The starting design is a 92-residue minibinder that lays its first and third helices against a largely helical face of L-2-amino-thiazoline-4-carboxylic acid hydrolase from a Candidatus Aenigmatarchaeota archaeon.

Target, possibly a single domain: MDSLEIEKKYIEERVKVLRALEKSSGKKIIDRAADEKKRLIEKRIKEEYKNIIPVNMDQFFKIIFSDFEGINRITNFTVLEKTKNHLKVRMNKCWYAEIYRKLKAEDIGLKMVCMMDPVMNKALNPKIKMSRPKKLMLGHDCCIFEYWLKE

Starting binder: MLSIEERKKNLRDILEAFVRMSRLADILVEMSDDKNSEFFDIFEKLTRQIEEGLEDFEKIFSDPDYADDDLFRLVTAILELIEEIMEFAAKV

Folding the sequences together gives this model.
Amino acid sequence: MDSLEIEKKYIEERVKVLRALEKSSGKKIIDRAADEKKRLIEKRIKEEYKNIIPVNMDQFFKIIFSDFEGINRITNFTVLEKTKNHLKVRMNKCWYAEIYRKLKAEDIGLKMVCMMDPVMNKALNPKIKMSRPKKLMLGHDCCIFEYWLKE
Amino acid sequence: MLSIEERKKNLRDILEAFVRMSRLADILVEMSDDKNSEFFDIFEKLTRQIEEGLEDFEKIFSDPDYADDDLFRLVTAILELIEEIMEFAAKV
Repeated sequence: MDSLEIEKKYIEERVKVLRALEKSSGKKIIDRAADEKKRLIEKRIKEEYKNIIPVNMDQFFKIIFSDFEGINRITNFTVLEKTKNHLKVRMNKCWYAEIYRKLKAEDIGLKMVCMMDPVMNKALNPKIKMSRPKKLMLGHDCCIFEYWLKE
Repeated sequence: MLSIEERKKNLRDILEAFVRMSRLADILVEMSDDKNSEFFDIFEKLTRQIEEGLEDFEKIFSDPDYADDDLFRLVTAILELIEEIMEFAAKV
């Protein structure tokens, strides 16, 4: 069993836990769980990248889209534009979206995965603005990520 | 709203899911082949926190007046620790 198969099983169990907690404590529990994760992600990013924050667009692209083993197993993306002030990426496949949609838990996936991206953006450089008009998690045909760096 | 019996079943289901996730964490750590002290320290910390969390679940399970907010805090803290192991192991 490889690490992605193990992570898939974690996602399945996490969905079960969050659904059970939702049954016990109400529908807003997923929002509260997401809020706690946002705080943790902000802290982790600021600690891990403290020596280069605020990042420029090249560093941002490498951190978010390029620099870890297995990226090709979880996503399939095309860079549509990359300059010092603008980055646009089309993502045609997202392993997380495939799993959460199969589990009929895209509401959880949106909050616990997709909505963490703006938190990472802001932690890396608050002057980078983000737009995400299409999301595979919501059933669109791709994700579109667009970023602008205003200096 | 869930009955008392339904809430107890839900809590047991959560506990069983945590046990399964802890076993997956153990497998992932063994697959890393990383024996350095930093990785071992993180793994010991997670194991201890999971054990403490399971003890707190037993207290909550035995207390019919437990607060939902205490359950929420415990559940999310454990999920975040497991996620830390998943992220650390993925780097190796």

The binder's helix 1 runs along the target from Ser3 to Lys23, while helix 3 shares part of that stretch and reaches across to target Arg32, Leu40 and Arg44. All structures and effects on binding here are computed judgments of a modelled interface, not measurements. Each mutation is made in the binder, on the best design so far, called the incumbent.

## Mutant 1

Problem: What follows from changing Glu84 to Leu in helix 3?

Solution: The mutant ranks worse and is dropped. Glutamate only grazes target Arg44, and leucine finds no steady partner. Losing a negative charge near that arginine may be the cost.

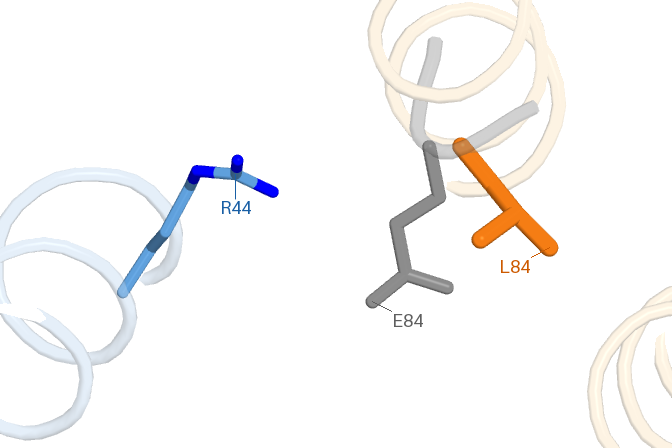
Glu84 to Leu near target Arg44, with the old side chain gray, the new one orange and target residues blue. These views use one predicted model apiece and draw its polar contacts as dashes; the text counts only contacts that most of the models share.

## Mutant 2

Problem: How does Leu24 to Glu, in helix 1, fare?

Solution: Predicted affinity falls sharply, so leucine stays. It packs against target Ile6, Lys9 and Tyr10, whereas the mutant has no reliable docked position. This greasy patch probably resists burying a charge.

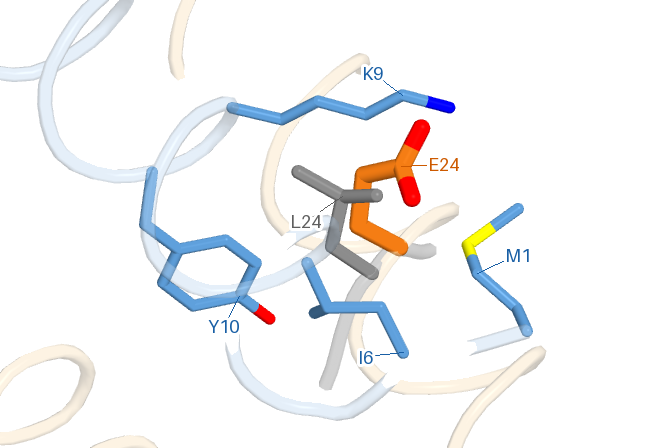
Leu24 to Glu, with target Met1, Ile6, Lys9 and Tyr10.

## Mutant 3

Problem: What about Leu24 to Trp together with Ile82 to Arg?

Solution: The pair ranks far worse and is discarded. Both original residues touch target Tyr10, and the model cannot place the mutant with confidence. Tryptophan's bulk, arginine's charge or both could be responsible.

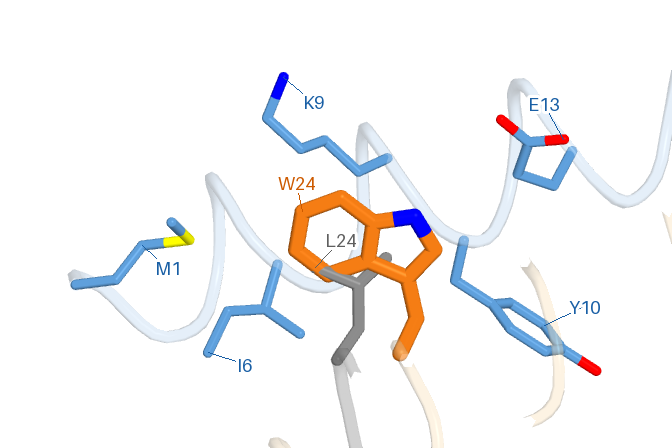
Leu24 to Trp, with target Met1, Ile6, Lys9, Tyr10 and Glu13.

## Mutant 4

Problem: What does shortening Glu83 to Asp do in helix 3?

Solution: The modelled interaction gets stronger, making this the incumbent. Glutamate pairs with target Lys37; aspartate instead forms a salt bridge with target Arg14, against which binder Met21 now packs too. The shorter acid appears better placed for that arginine.

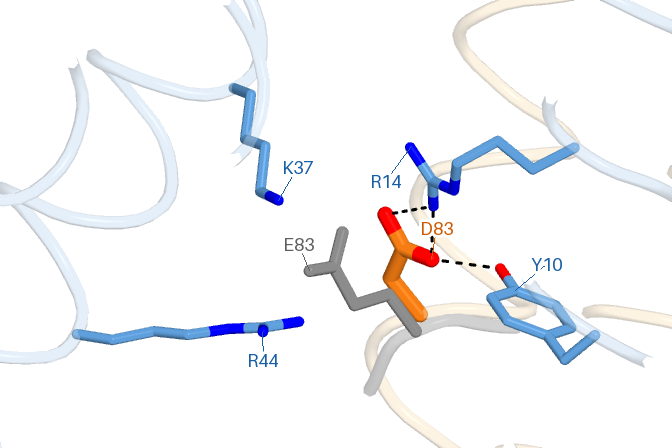
Glu83 to Asp, with target Tyr10, Arg14, Lys37 and Arg44.

## Mutant 5

Problem: How does Leu24 to Ile combine with Leu79 to Asp?

Solution: The result is a far poorer predicted binder and is set aside. Binder Leu24 sits on its usual patch and Leu79 brushes target Tyr10, Arg14, Val17 and Leu18, but the mutant's placement is uncertain. Altered branching or a charge among mostly nonpolar neighbors could be at fault.

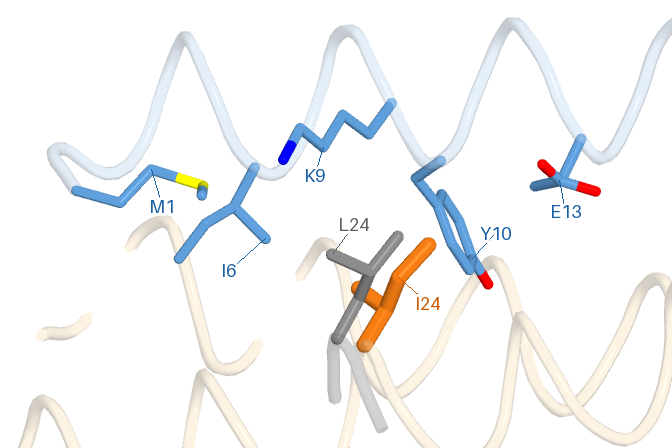
Leu24 to Ile, with target Met1, Ile6, Lys9, Tyr10 and Glu13.

## Mutant 6

Problem: What comes of Glu87 to His, late in helix 3?

Solution: Predicted affinity rises, and histidine is kept. It gives up glutamate's salt bridge with target Arg44, but packs on that arginine and hydrogen-bonds to target Glu48. A polar ring plausibly suits these oppositely charged neighbors better than an acid.

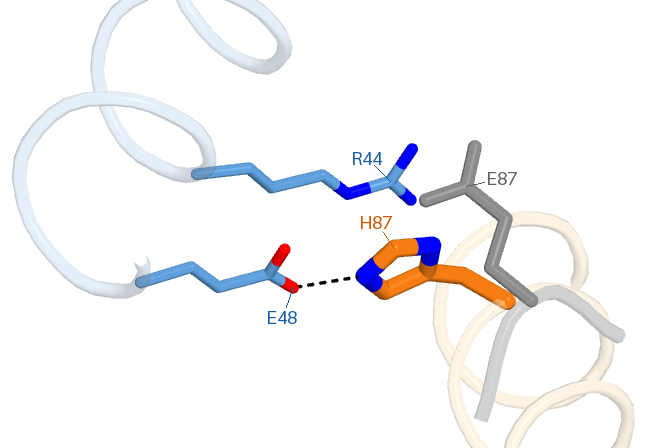
Glu87 to His, with target Arg44 and Glu48.

## Mutant 7

Problem: What happens with Leu2 to Glu in the opening loop?

Solution: It is predicted to be very damaging and is dropped. Leucine rests on target Lys23 and Ser24. Glutamate hydrogen-bonds to the serine but leaves the lysine, and binder Asn10 loses its packing and backbone hydrogen bond with target Ala20. Leucine may steady this whole end.

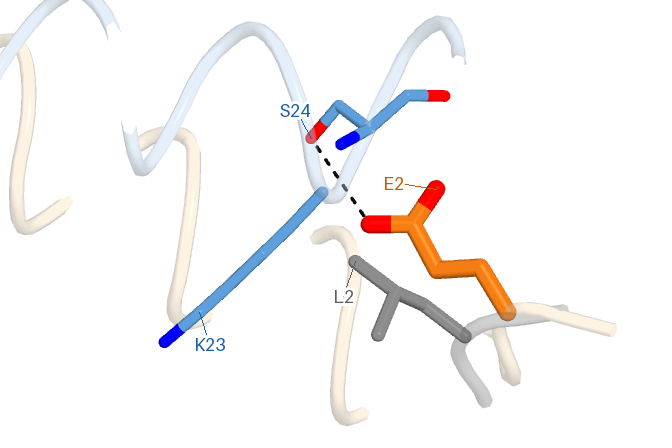
Leu2 to Glu, with target Lys23 and Ser24.

## Mutant 8

Problem: Does Ile82 to Leu matter in helix 3?

Solution: This mutant ranks better and becomes the incumbent. Both isomers pack on target Tyr10, but Leu82 and binder Asp83 now make backbone hydrogen bonds with it, and binder Thr76 packs on target Ala33. Leucine's shape seems to let the helix settle more snugly.

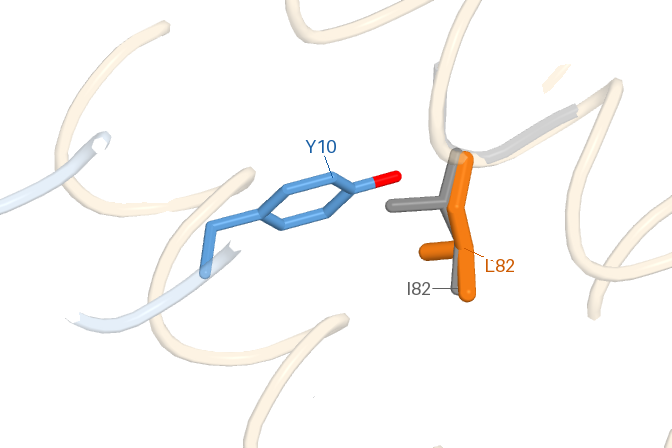
Ile82 to Leu, with target Tyr10.

## Mutant 9

Problem: What is the effect of Ile27 to Trp in helix 1?

Solution: It is predicted to be tolerated, with no real gain, so the incumbent stands. Tryptophan keeps isoleucine's contact with target Ile6 and adds target Met1. Extra packing on a possibly mobile chain end seems worth little.

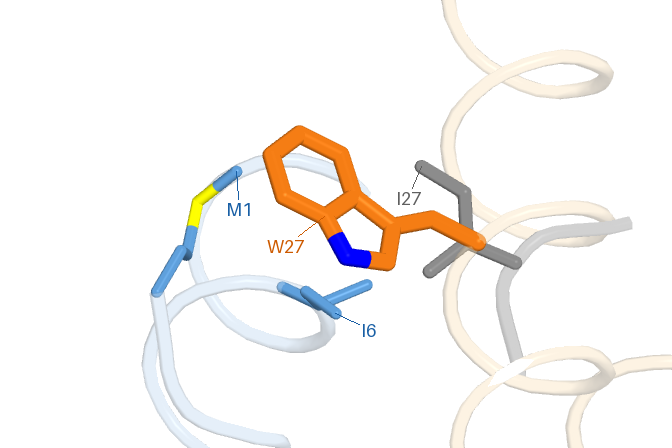
Ile27 to Trp, with target Met1 and Ile6.

## Mutant 10

Problem: How do Met21 to Phe and Val75 to Met fare together?

Solution: The modelled interaction gets much weaker, and neither is kept. Binder Met21 lies on target Tyr10, Glu13 and Arg14, and binder Val75 on target Leu21; the mutant has no trustworthy docking arrangement. Either larger side chain might crowd the interface.

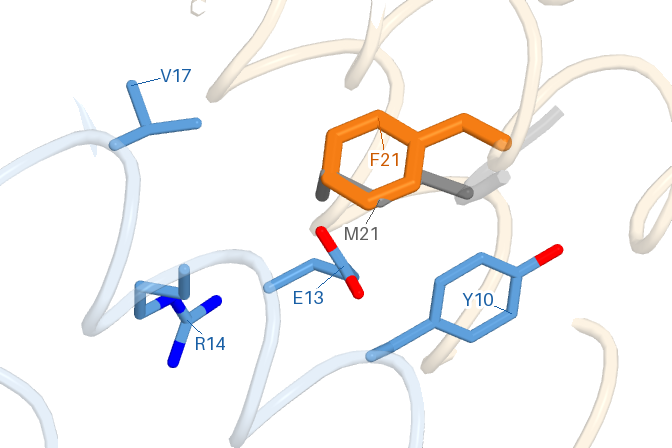
Met21 to Phe, with target Tyr10, Glu13, Arg14 and Val17.

## Mutant 11

Problem: What does Tyr66 to Phe do in the loop before helix 3?

Solution: The mutant is a poorer predicted binder, so tyrosine stays. Its faint touch on target Ser24 disappears, and binder Thr76 loses target Ala33. The hydroxyl may help position the loop, though these contacts explain little.

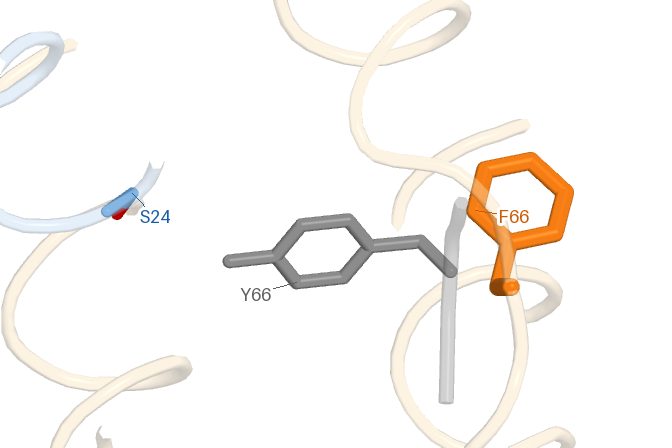
Tyr66 to Phe, with target Ser24.

## Mutant 12

Problem: What results from Ile14 to Met with Ile27 to Ala, both in helix 1?

Solution: The pair is predicted to be advantageous, and both enter the incumbent. Methionine packs on target Ala20 as isoleucine does. Alanine scarcely reaches target Ile6, and binder Met31 loses that contact. The contacts do not explain the gain, and neither mutation can be credited alone.

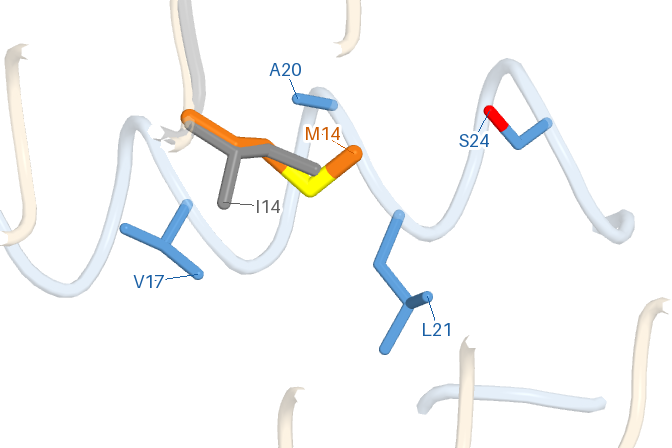
Ile14 to Met, with target Val17, Ala20, Leu21 and Ser24.

## Mutant 13

Problem: What follows from Leu79 to Phe in helix 3?

Solution: Predicted affinity falls, and leucine is retained. The ring extends leucine's packing on target Val17 to Arg14 and Leu18, and binder Met14 gains target Leu21. However, the salt bridge that binder Glu84 by now makes with target Arg44 breaks, suggesting that the bulk displaces the helix.

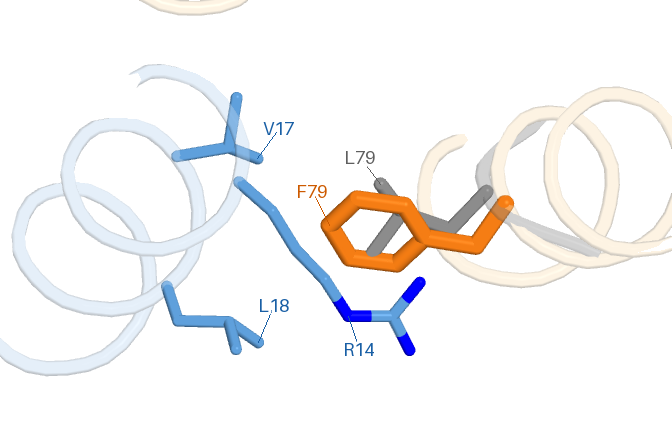
Leu79 to Phe, with target Arg14, Val17 and Leu18.

## Mutant 14

Problem: How does Met86 to Glu, in helix 3, turn out?

Solution: It ranks far worse and is discarded. Methionine packs on target Tyr10; glutamate instead pairs with target Arg14 while pressing against the like-charged target Glu7. Binder Asp83 loses a hydrogen bond to the tyrosine, and binder Glu84 its salt bridge. Repulsion and lost packing probably outweigh the new pairing.

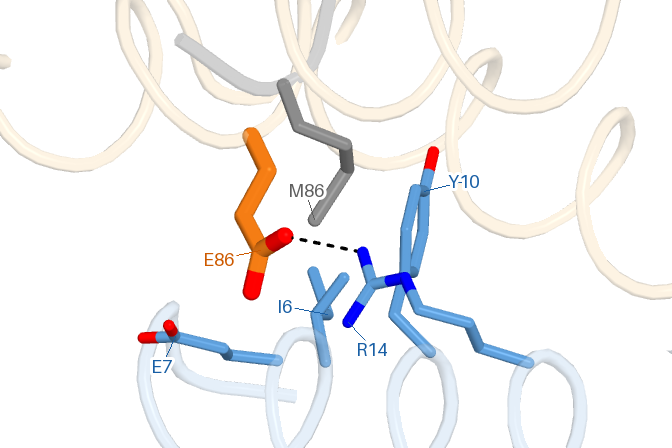
Met86 to Glu, with target Ile6, Glu7, Tyr10 and Arg14.

## Mutant 15

Problem: What happens on trimming Leu82 to Val?

Solution: Predicted affinity falls steeply, so leucine stays. Valine still touches target Tyr10, but the tyrosine's hydrogen bonds shift from binder Asp83 to the backbone of binder Met21 and Ala25. Like isoleucine, valine branches close to the backbone, which may seat this ring less well.

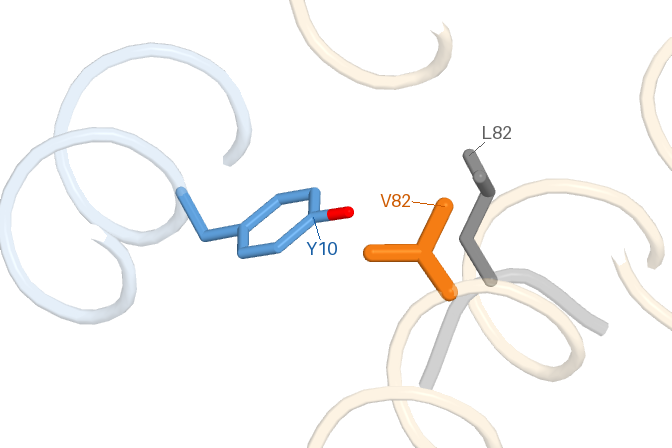
Leu82 to Val, with target Tyr10.

## Mutant 16

Problem: What does Glu80 to Asp do in helix 3?

Solution: The mutant ranks about the same, and the incumbent stands. Both acids pack on target Leu40 and sit near the like-charged target Glu36, so shortening apparently resolves nothing.

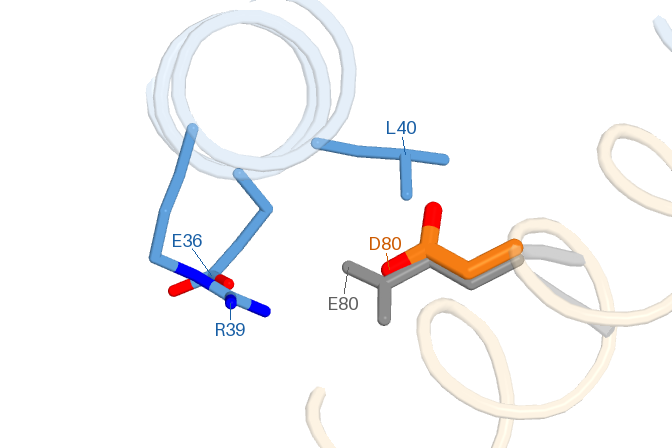
Glu80 to Asp, with target Glu36, Arg39 and Leu40.

## What the target wants

The best design carries Ile14 to Met, Ile27 to Ala, Ile82 to Leu, Glu83 to Asp and Glu87 to His, and is a far better predicted binder than the start.

Final binder: MLSIEERKKNLRDMLEAFVRMSRLADALVEMSDDKNSEFFDIFEKLTRQIEEGLEDFEKIFSDPDYADDDLFRLVTAILELLDEIMHFAAKV

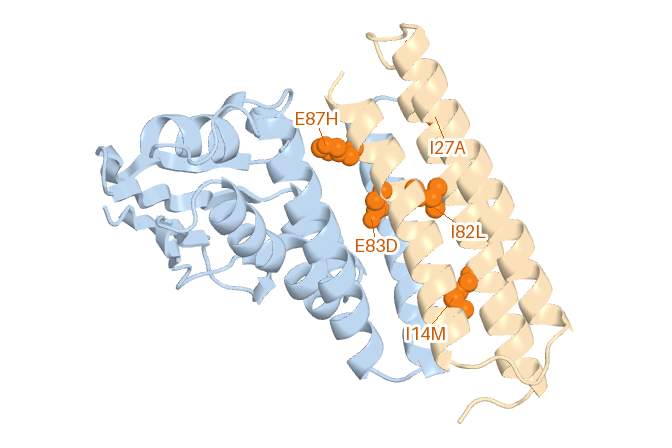
The whole final complex, with the target pale blue, the binder pale orange and side chains that differ from the start as orange spheres.

The predictions favor surrounding target Tyr10 with medium-sized nonpolar side chains: binder Met21, Leu24, Leu82 and Met86, with leucine preferred over isoleucine or valine at 82. Binder Phe18, Leu71, Val75 and Leu79 cover target Val17 and Leu21, while binder Leu2 and Asn10 hold the region around target Ala20 and Lys23.

Among polar residues, the predictions favor binder Asp83 for target Arg14 and Tyr10, binder Glu84 for target Arg44, and binder His87 for target Arg44 and Glu48. Binder Tyr66 is worth keeping, while position 27 appears permissive and position 80 accepts either acid.

They disfavor glutamate at binder positions 2, 24 and 86, and phenylalanine at 79. On this surface, an added contact seems to count for little if it unseats those around it.